The target is a helix-turn-helix transcriptional regulator, a member of a large class of DNA-binding proteins. The site considered here is mostly helical, with leucine, phenylalanine and methionine side chains lying among small and polar residues. The binder is a helical miniprotein of 83 residues.

Target sequence: MTEGPARNGNLLGSFIRAQRQMANLSLRELSALTEISNPYLSQIERGLSEPSARVLKSIAQALNLSAEALFAQAGLMPESPPRDDNSTETAIRTDSRLSESQKLALLAVYRSYVAAGDHRDNDGRAEP

Starting binder sequence: SAAEREAARNLAAIREIRAEVRRLMRILRRRPATRRNEIMYDFLAEVYREISRRLGNPELANFSSSEVEFYRFAAAQARRAMQ

Computed backbone of the complex, before any changes:
Amino acid sequence: MTEGPARNGNLLGSFIRAQRQMANLSLRELSALTEISNPYLSQIERGLSEPSARVLKSIAQALNLSAEALFAQAGLMPESPPRDDNSTETAIRTDSRLSESQKLALLAVYRSYVAAGDHRDNDGRAEP
Amino acid sequence: SAAEREAARNLAAIREIRAEVRRLMRILRRRPATRRNEIMYDFLAEVYREISRRLGNPELANFSSSEVEFYRFAAAQARRAMQ
Repeated sequence: MTEGPARNGNLLGSFIRAQRQMANLSLRELSALTEISNPYLSQIERGLSEPSARVLKSIAQALNLSAEALFAQAGLMPESPPRDDNSTETAIRTDSRLSESQKLALLAVYRSYVAAGDHRDNDGRAEP
Repeated sequence: SAAEREAARNLAAIREIRAEVRRLMRILRRRPATRRNEIMYDFLAEVYREISRRLGNPELANFSSSEVEFYRFAAAQARRAMQ
């Protein structure tokens, strides 16, 4: 009976562990297939580390799984803890005039533009 | 509104997924208690518990389409493994 501290996203880790075990793969074997260290894979499976999209893709490929479904869980299940104090994202999330679907769409677009924004000035004031 | 229709579709989908997960768990309980069957049962039980926890709290029952997709995928993978 083990209680991990970060159980909110633990379904992803539990899913990965179950799929690995069902494939009769040891952590060492999955480590070799993904080129991810054994200790890091162990942390991911126990919900102690949140894997990046790149790491999730490698794991999904090694286990012959759809990466898109895993990305969706990883991106949403941590209950989107607003660790980043991004005032624009906070304003979108808290706007009572927007539905949840509208908030998700705006956040996706905003994050896409911010990720592409390496070409803009650093002050981030450019809004059309 | 479109947002209300999407939320209703997601909620209906989640209830269907939970019912499927429960059905798979019942099937597994009737099979031999092999290591594989225990692994799969334990994972499905986790899924069932989490969905039920959120459905039991109106503030948590706002499942996104991405969450629905993951739960559907997880149930489908379990079903495939049982065949």

All structures and outcomes below are computed predictions, not experimental measurements.

At the start, binder helix 2 runs along the target from Met22 to Leu11, while helix 3 lies against the target's Leu11, Leu12 and Phe15 and reaches the stretch from Leu65 to Gln73. Each candidate is made from the best design so far, initially this one, and compared with it. Mutations are carried forward only when the candidate ranks higher.

The first candidate combines Glu69→Ile and Phe70→Asn in helix 3, and the pair sharply lowers predicted affinity. Glu69 only grazes the target's Glu68 and Ala69, whereas Phe70 nestles against its Leu11, Leu12, Phe15 and Gln73. The variant cannot be placed reliably on the target. Exchanging a well-packed ring for a small polar amide is the likelier cause, although the two mutations are not separated here.

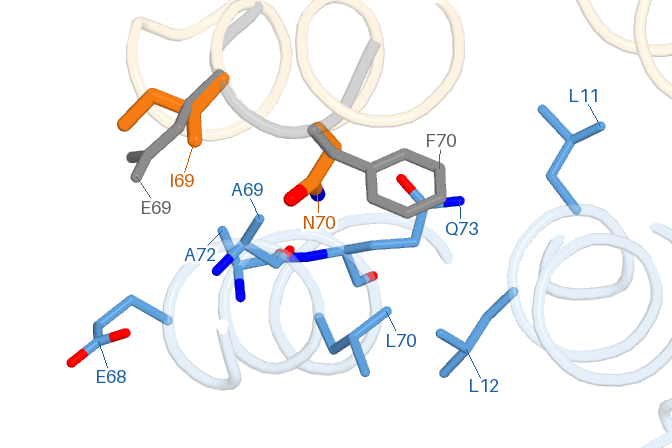
Phe70→Asn and Glu69→Ile laid onto the earlier pose, with old side chains gray, new ones orange, and target residues including Leu11, Leu12 and Glu68 blue. Only one of the repeated predictions is pictured each time, with dashes for its possible hydrogen bonds; the text counts only contacts that most of the models share.

The predicted effect of Met40→Tyr on binding is strongly negative. Met40, in helix 2, rests against the target's Met22, and with tyrosine no dependable complex emerges. Two flexible methionines can mold to each other, which a rigid, hydroxyl-bearing ring may be unable to do.

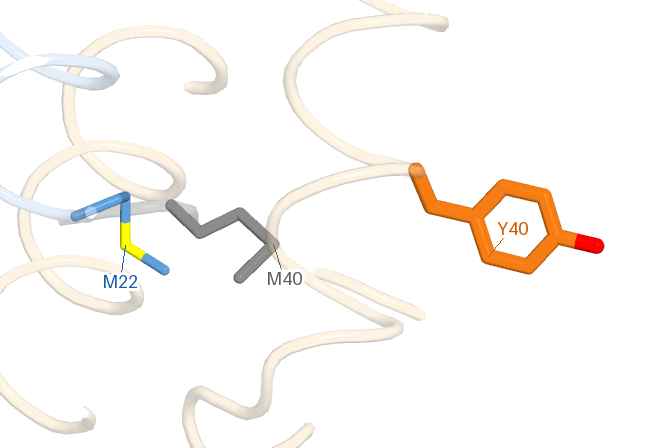
Met40→Tyr laid onto the earlier pose, beside target Met22.

Should Glu46→Asp be made, recognition of the target is expected to deteriorate. Glu46, in helix 2, hydrogen-bonds to the target's Ser14 and lies against its Leu11. Aspartate keeps the hydrogen bond, but the leucine contact disappears and the binder shifts. Being one methylene shorter, it apparently cannot serve both purposes.

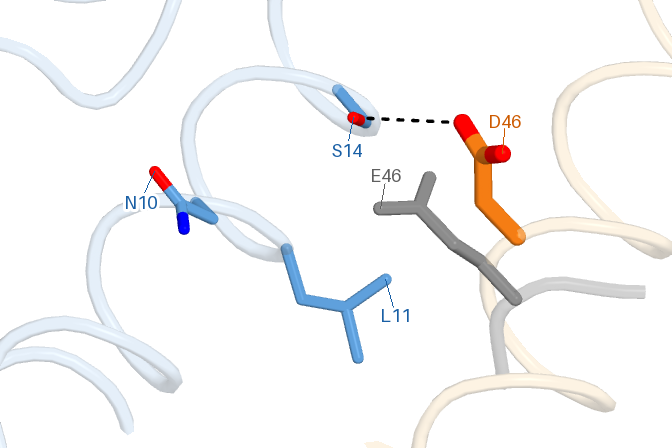
Glu46→Asp with target Asn10, Leu11 and Ser14.

For Ala3→Gln with Ala74→Trp, the computed consequence for complex formation is a large loss. Ala3, in helix 1, has no stable contact with the target, but Ala74 in helix 3 sits directly against the target's Phe15. The variant has no trustworthy bound arrangement. Crowding by the bulky indole is a plausible reason, though the glutamine cannot be excluded.

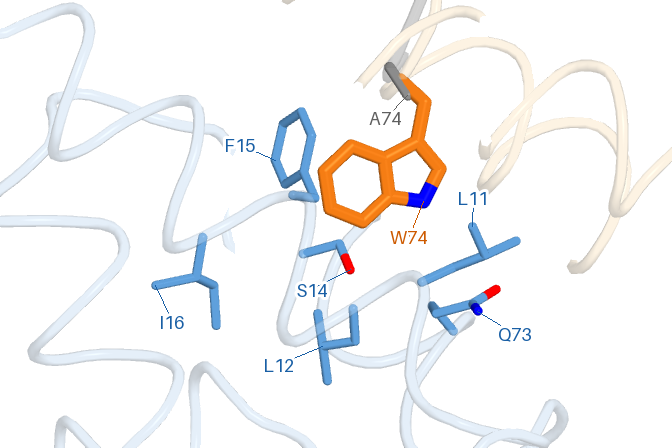
Ala74→Trp laid onto the earlier pose, near target Leu11, Leu12 and Phe15.

Against the best design so far, the Phe70→Tyr variant is predicted to be much the weaker binder. Only a hydroxyl is added to the ring that meets the target's Leu11, Leu12, Phe15 and Gln73, yet the binder's placement becomes uncertain. This largely nonpolar niche may offer the hydroxyl neither room nor a suitable hydrogen-bond partner.

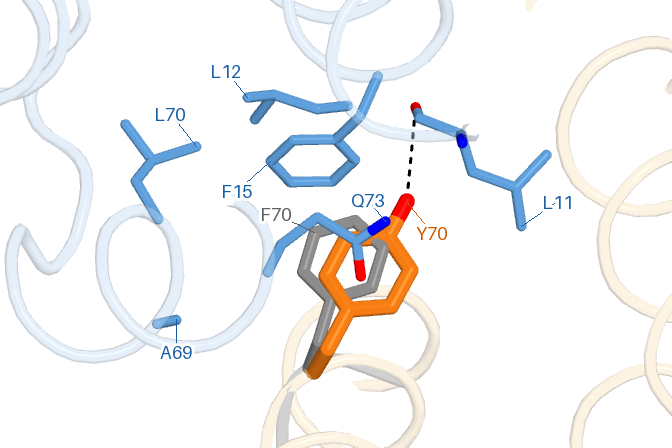
Phe70→Tyr among target Leu11, Leu12, Phe15 and Gln73.

Arg35→Glu lowers this binder's predicted affinity. Arg35, in helix 2, merely brushes the target's Gln21, and the glutamate variant gives no reliable complex. So light a contact does not explain the result, although reversing a charge can have effects at longer range.

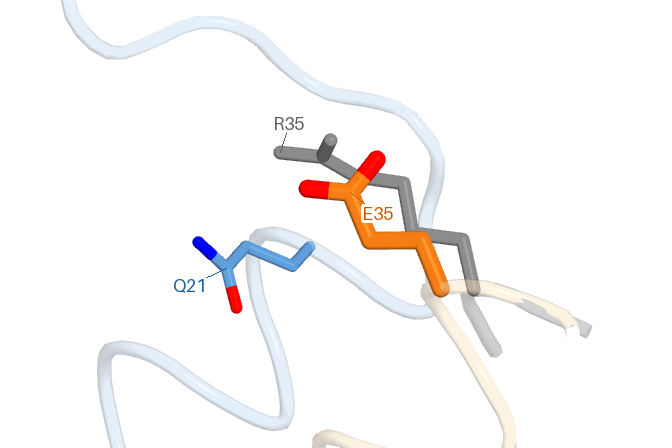
Arg35→Glu laid onto the earlier pose, beside target Gln21.

The modelled effect of Glu46→Pro on binding is severely negative, and no convincing bound structure remains. Proline cannot reproduce the glutamate's hydrogen bond to target Ser14. It also lacks the backbone amide hydrogen that a helix uses, so it may distort helix 2 where it passes target Leu11.

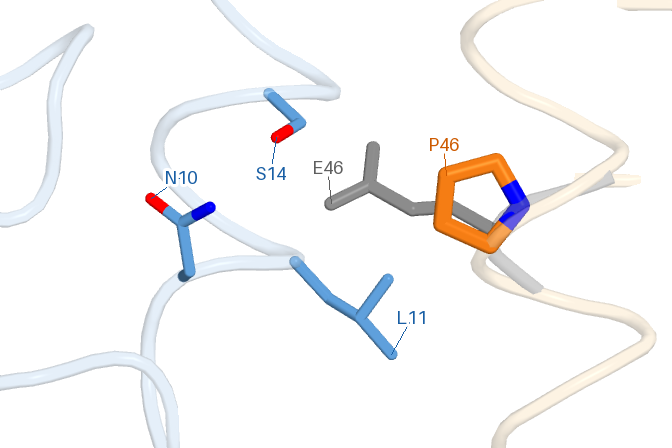
Glu46→Pro laid onto the earlier pose, with target Asn10, Leu11 and Ser14.

If Phe73→Ile is made, recognition is predicted to deteriorate. The helix 3 ring spans the target's Phe15, Leu65, Ser66 and Ala69, while the isoleucine's contacts cannot be assigned with confidence. Hydrophobicity alone seems insufficient, perhaps because a shorter, branched side chain lacks the reach and flat face of a ring.

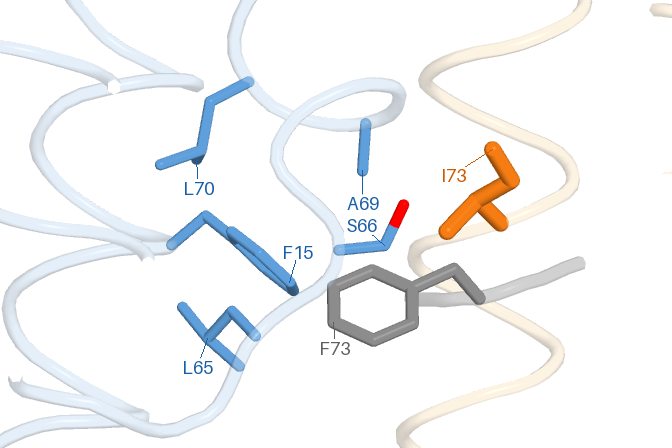
Phe73→Ile with target Phe15, Leu65, Ser66 and Ala69.

The binder mutation Ser66→Ala makes essentially no difference to computed complex formation. Either side chain rests on the target's Ala72, which suggests that the hydroxyl is dispensable at this helix 3 position. The binder shifts and its Gln77 leaves target Leu65, without evident cost. The starting sequence remains the best design so far.

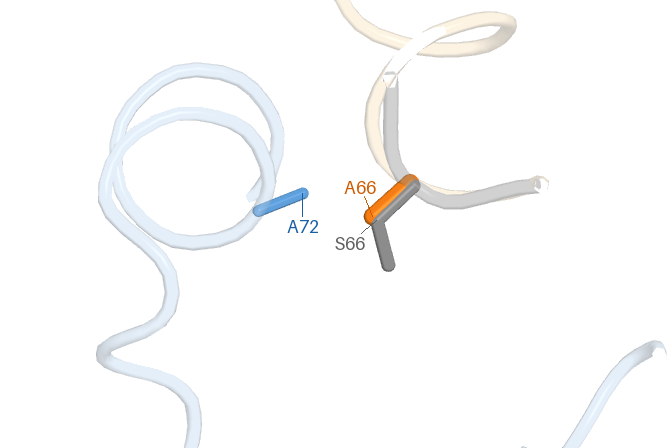
Ser66→Ala beside target Ala72, with the old binder laid onto the new pose.

Compared with that design, the Ala78→Met variant is predicted to be by far the stronger binder. Ala78, in helix 3, makes no lasting contact, whereas methionine reaches the target's Phe15 and Met22. The long, flexible chain probably fills a hydrophobic space that alanine leaves open. As the binder settles differently, its Phe73 leaves target Leu65 and Ser66, and its Gln77 also leaves Leu65, but the new packing appears to outweigh these losses. Met78 is carried forward.

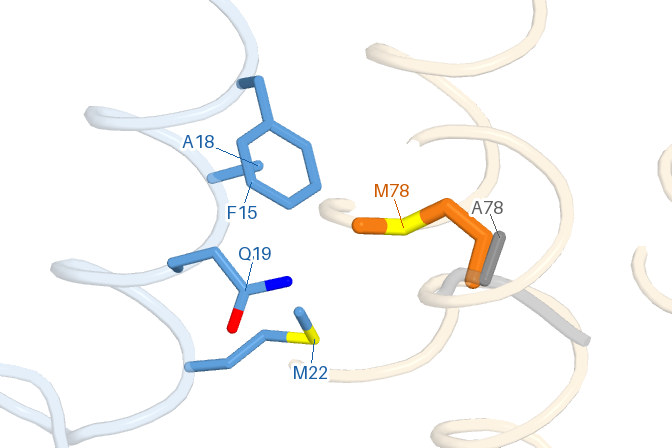
Ala78→Met with target Phe15, Ala18, Gln19 and Met22, the old binder laid onto the new pose.

In this background, Phe73→Tyr raises predicted affinity. Phe73 now touches the target's Phe15, Ala69, Leu70 and Gln73. Tyrosine keeps Phe15 and Ala69, exchanges the others for target Ser66, and hydrogen-bonds to that residue's backbone. The binder's own Ser66 also regains contact with target Ala72. The contrast with position 70 suggests that an added hydroxyl pays when it finds a partner to replace the water it gives up. Tyr73 is kept alongside Met78.

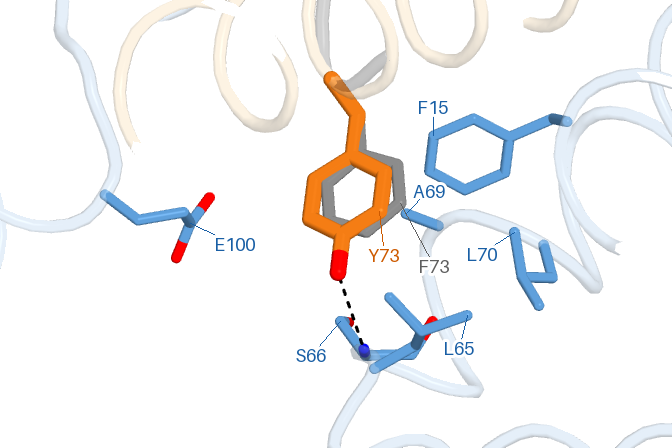
Phe73→Tyr with target Phe15, Ser66 and Ala69, the old binder laid onto the new pose.

The joint effect of Leu60→Gly and Ala74→Met on predicted binding is about neutral. Loop position 60 has no steady hold on the target before or after. Met74 keeps the alanine's contact with target Phe15 and adds Leu11, but the binder's Phe70 loses Phe15, so gain and loss may cancel. Position 74 can evidently accommodate a larger, flexible residue in this setting. Neither mutation is kept.

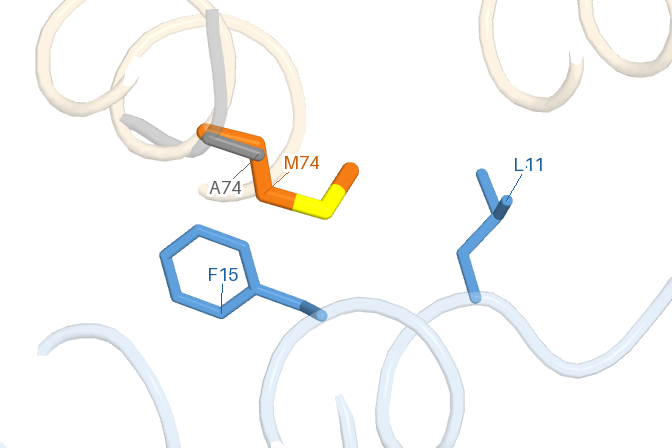
Ala74→Met with target Leu11 and Phe15.

Should Glu67→Thr and Phe70→Gln be made together, recognition is expected to deteriorate greatly. Threonine gives up a marginal contact between helix 3 and target Gln73. Gln70 touches only that same residue, abandoning the target's Leu11, Leu12, Phe15 and Leu70. The binder shifts, its Glu50 and Ser66 part from target Leu11 and Ala72 respectively, and its Tyr73 loses the backbone hydrogen bond. Removal of the ring probably dominates, though it is not tested alone here.

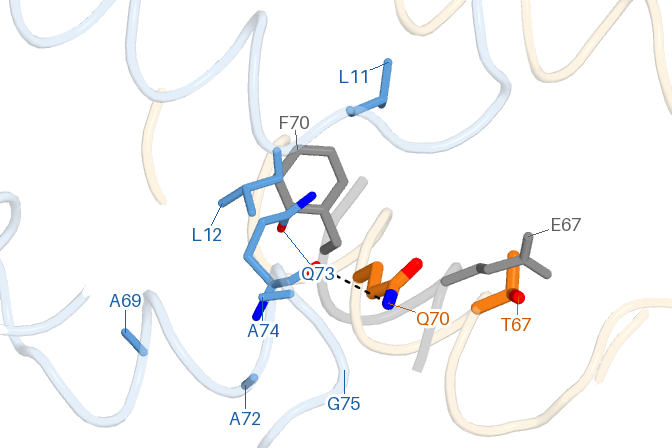
Phe70→Gln and Glu67→Thr with target Leu11, Leu12, Ala72 and Gln73.

For Leu60→Phe, the modelled consequence for complex formation is no appreciable difference. The binder's placement changes, but neither side chain engages the target consistently from this loop. With nothing there to rest against, a ring presumably adds little, and Leu60 stays.

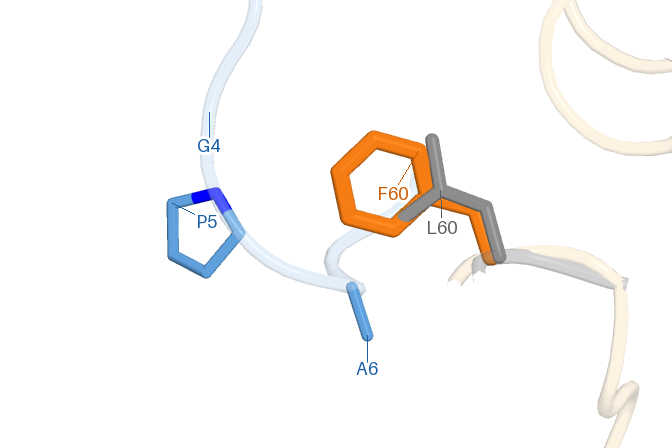
Leu60→Phe with target Gly4, Pro5 and Ala6, the old binder laid onto the new pose.

Against the best design so far, the variant with Glu69→Phe and Tyr71→Lys is predicted to be the stronger binder. Glu69 only skims the target's Glu68 and Ala72, whereas phenylalanine lies against both and against target Ala69. This also removes a negative charge near a target carboxylate. Lys71 preserves the tyrosine's contact with target Leu11, presumably through its methylene groups, while the binder's Phe43 loses target Ala18. The contacts point toward Phe69, but neither mutation is isolated, so the gain belongs to the pair. Both are carried forward.

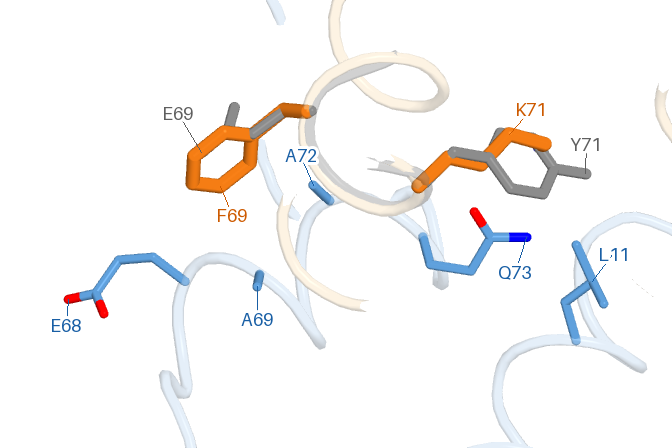
Glu69→Phe and Tyr71→Lys with target Leu11, Glu68, Ala69 and Ala72, the old binder laid onto the new pose.

Phe70→Thr lowers this binder's computed affinity steeply. Threonine touches the target's Ala69, Ala72 and Gln73 but no longer reaches its Leu11, Leu12 or Phe15, and binder Ser66 loses target Ala72. The new contacts seem a poor substitute for covering that hydrophobic cluster.

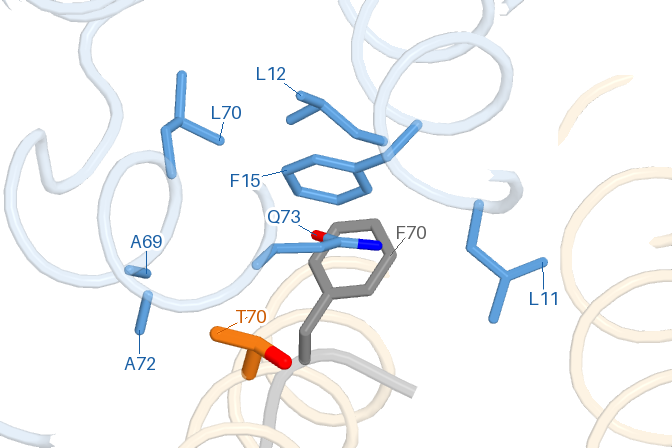
Phe70→Thr with target Leu11, Leu12, Phe15, Ala69, Ala72 and Gln73.

The predicted effect of Ala2→His on binding is roughly neutral. Neither residue makes a persistent target contact from the beginning of helix 1, which fits the outcome. The alanine is retained.

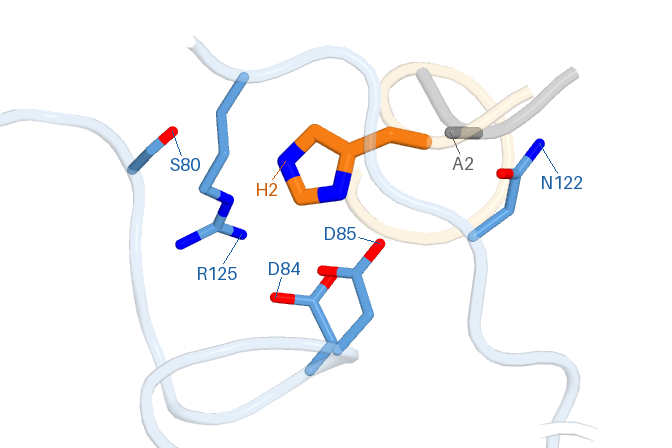
Ala2→His with target Ser80, Asp84 and Asp85, the old binder laid onto the new pose.

If Arg9→Leu and Met78→Leu are both made, recognition is predicted to deteriorate severely. Arg9, in helix 1, has no regular target partner, while Met78 bridges the target's Phe15 and Met22. The variant cannot be positioned with confidence. Branched leucine may fit poorly where slender methionine reaches, although losing the arginine could also affect the binder's own fold.

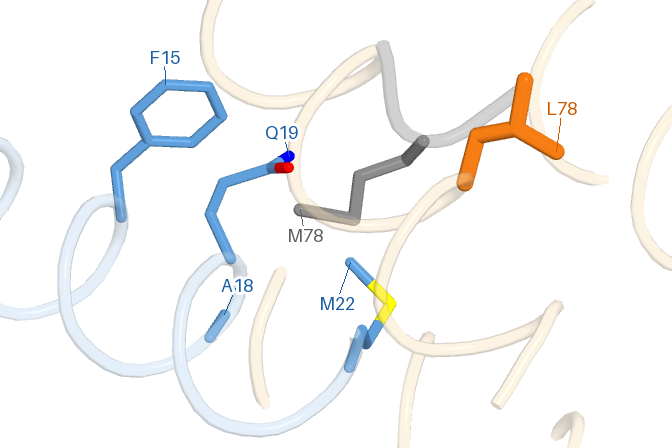
Met78→Leu laid onto the earlier pose, with target Phe15, Ala18, Gln19 and Met22.

Ala2→Asn leaves computed complex formation about where it was. Like alanine and histidine, asparagine forms no stable contact with the target from this position, and it is not adopted.

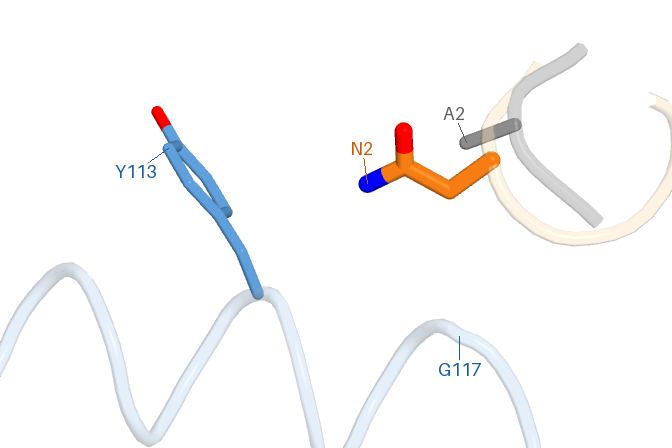
Ala2→Asn with target Tyr113 and Gly117, the old binder laid onto the new pose.

The best design overall carries Glu69→Phe, Tyr71→Lys, Phe73→Tyr and Ala78→Met, all in helix 3. It ranks far above the start, and its interface is predicted with confidence.

Final binder sequence: SAAEREAARNLAAIREIRAEVRRLMRILRRRPATRRNEIMYDFLAEVYREISRRLGNPELANFSSSEVFFKRYAAAQMRRAMQ

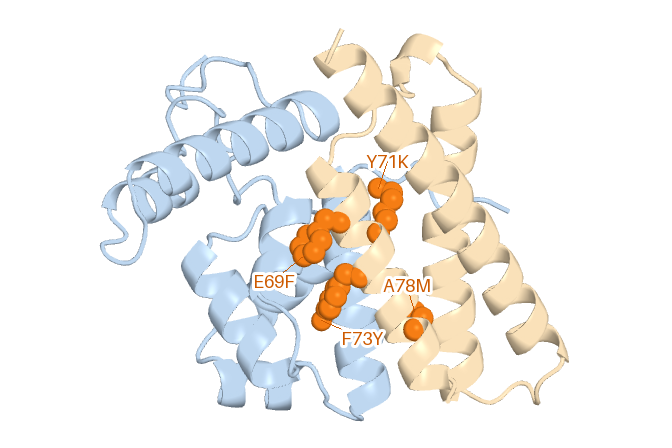
The final complex, with the target pale blue, the binder pale orange, and side chains that differ from the start as orange spheres.

The predictions favor a binder that covers the target's Leu11, Leu12, Phe15 and Met22 with closely fitted nonpolar groups. On helix 3 they favor phenylalanine at 70, methionine at 78 to span target Phe15 and Met22, and an aromatic ring at 73, preferably tyrosine for its hydrogen bond to the backbone of target Ser66. Phenylalanine at 69 and lysine at 71 are favored as a pair, and small residues suffice at 66 and 74. On helix 2 they favor keeping Arg35, Met40 against target Met22, and Glu46, which is long enough to reach both Leu11 and Ser14 of the target. The binder's Arg36, Ile39, Phe43, Val47, Glu50, Gln77 and Ala81 complete the modelled interface, but their preferences are untested.

The predictions disfavor polar replacements at binder position 70, even tyrosine, as well as isoleucine at 73, tyrosine at 40, glutamate at 35, and aspartate or proline at 46. Tryptophan at 74 and leucine at 78 are also suspect, although each appears only with a second mutation. The substitutions tried at positions 2 and 60, outside the interface, offer no predicted advantage.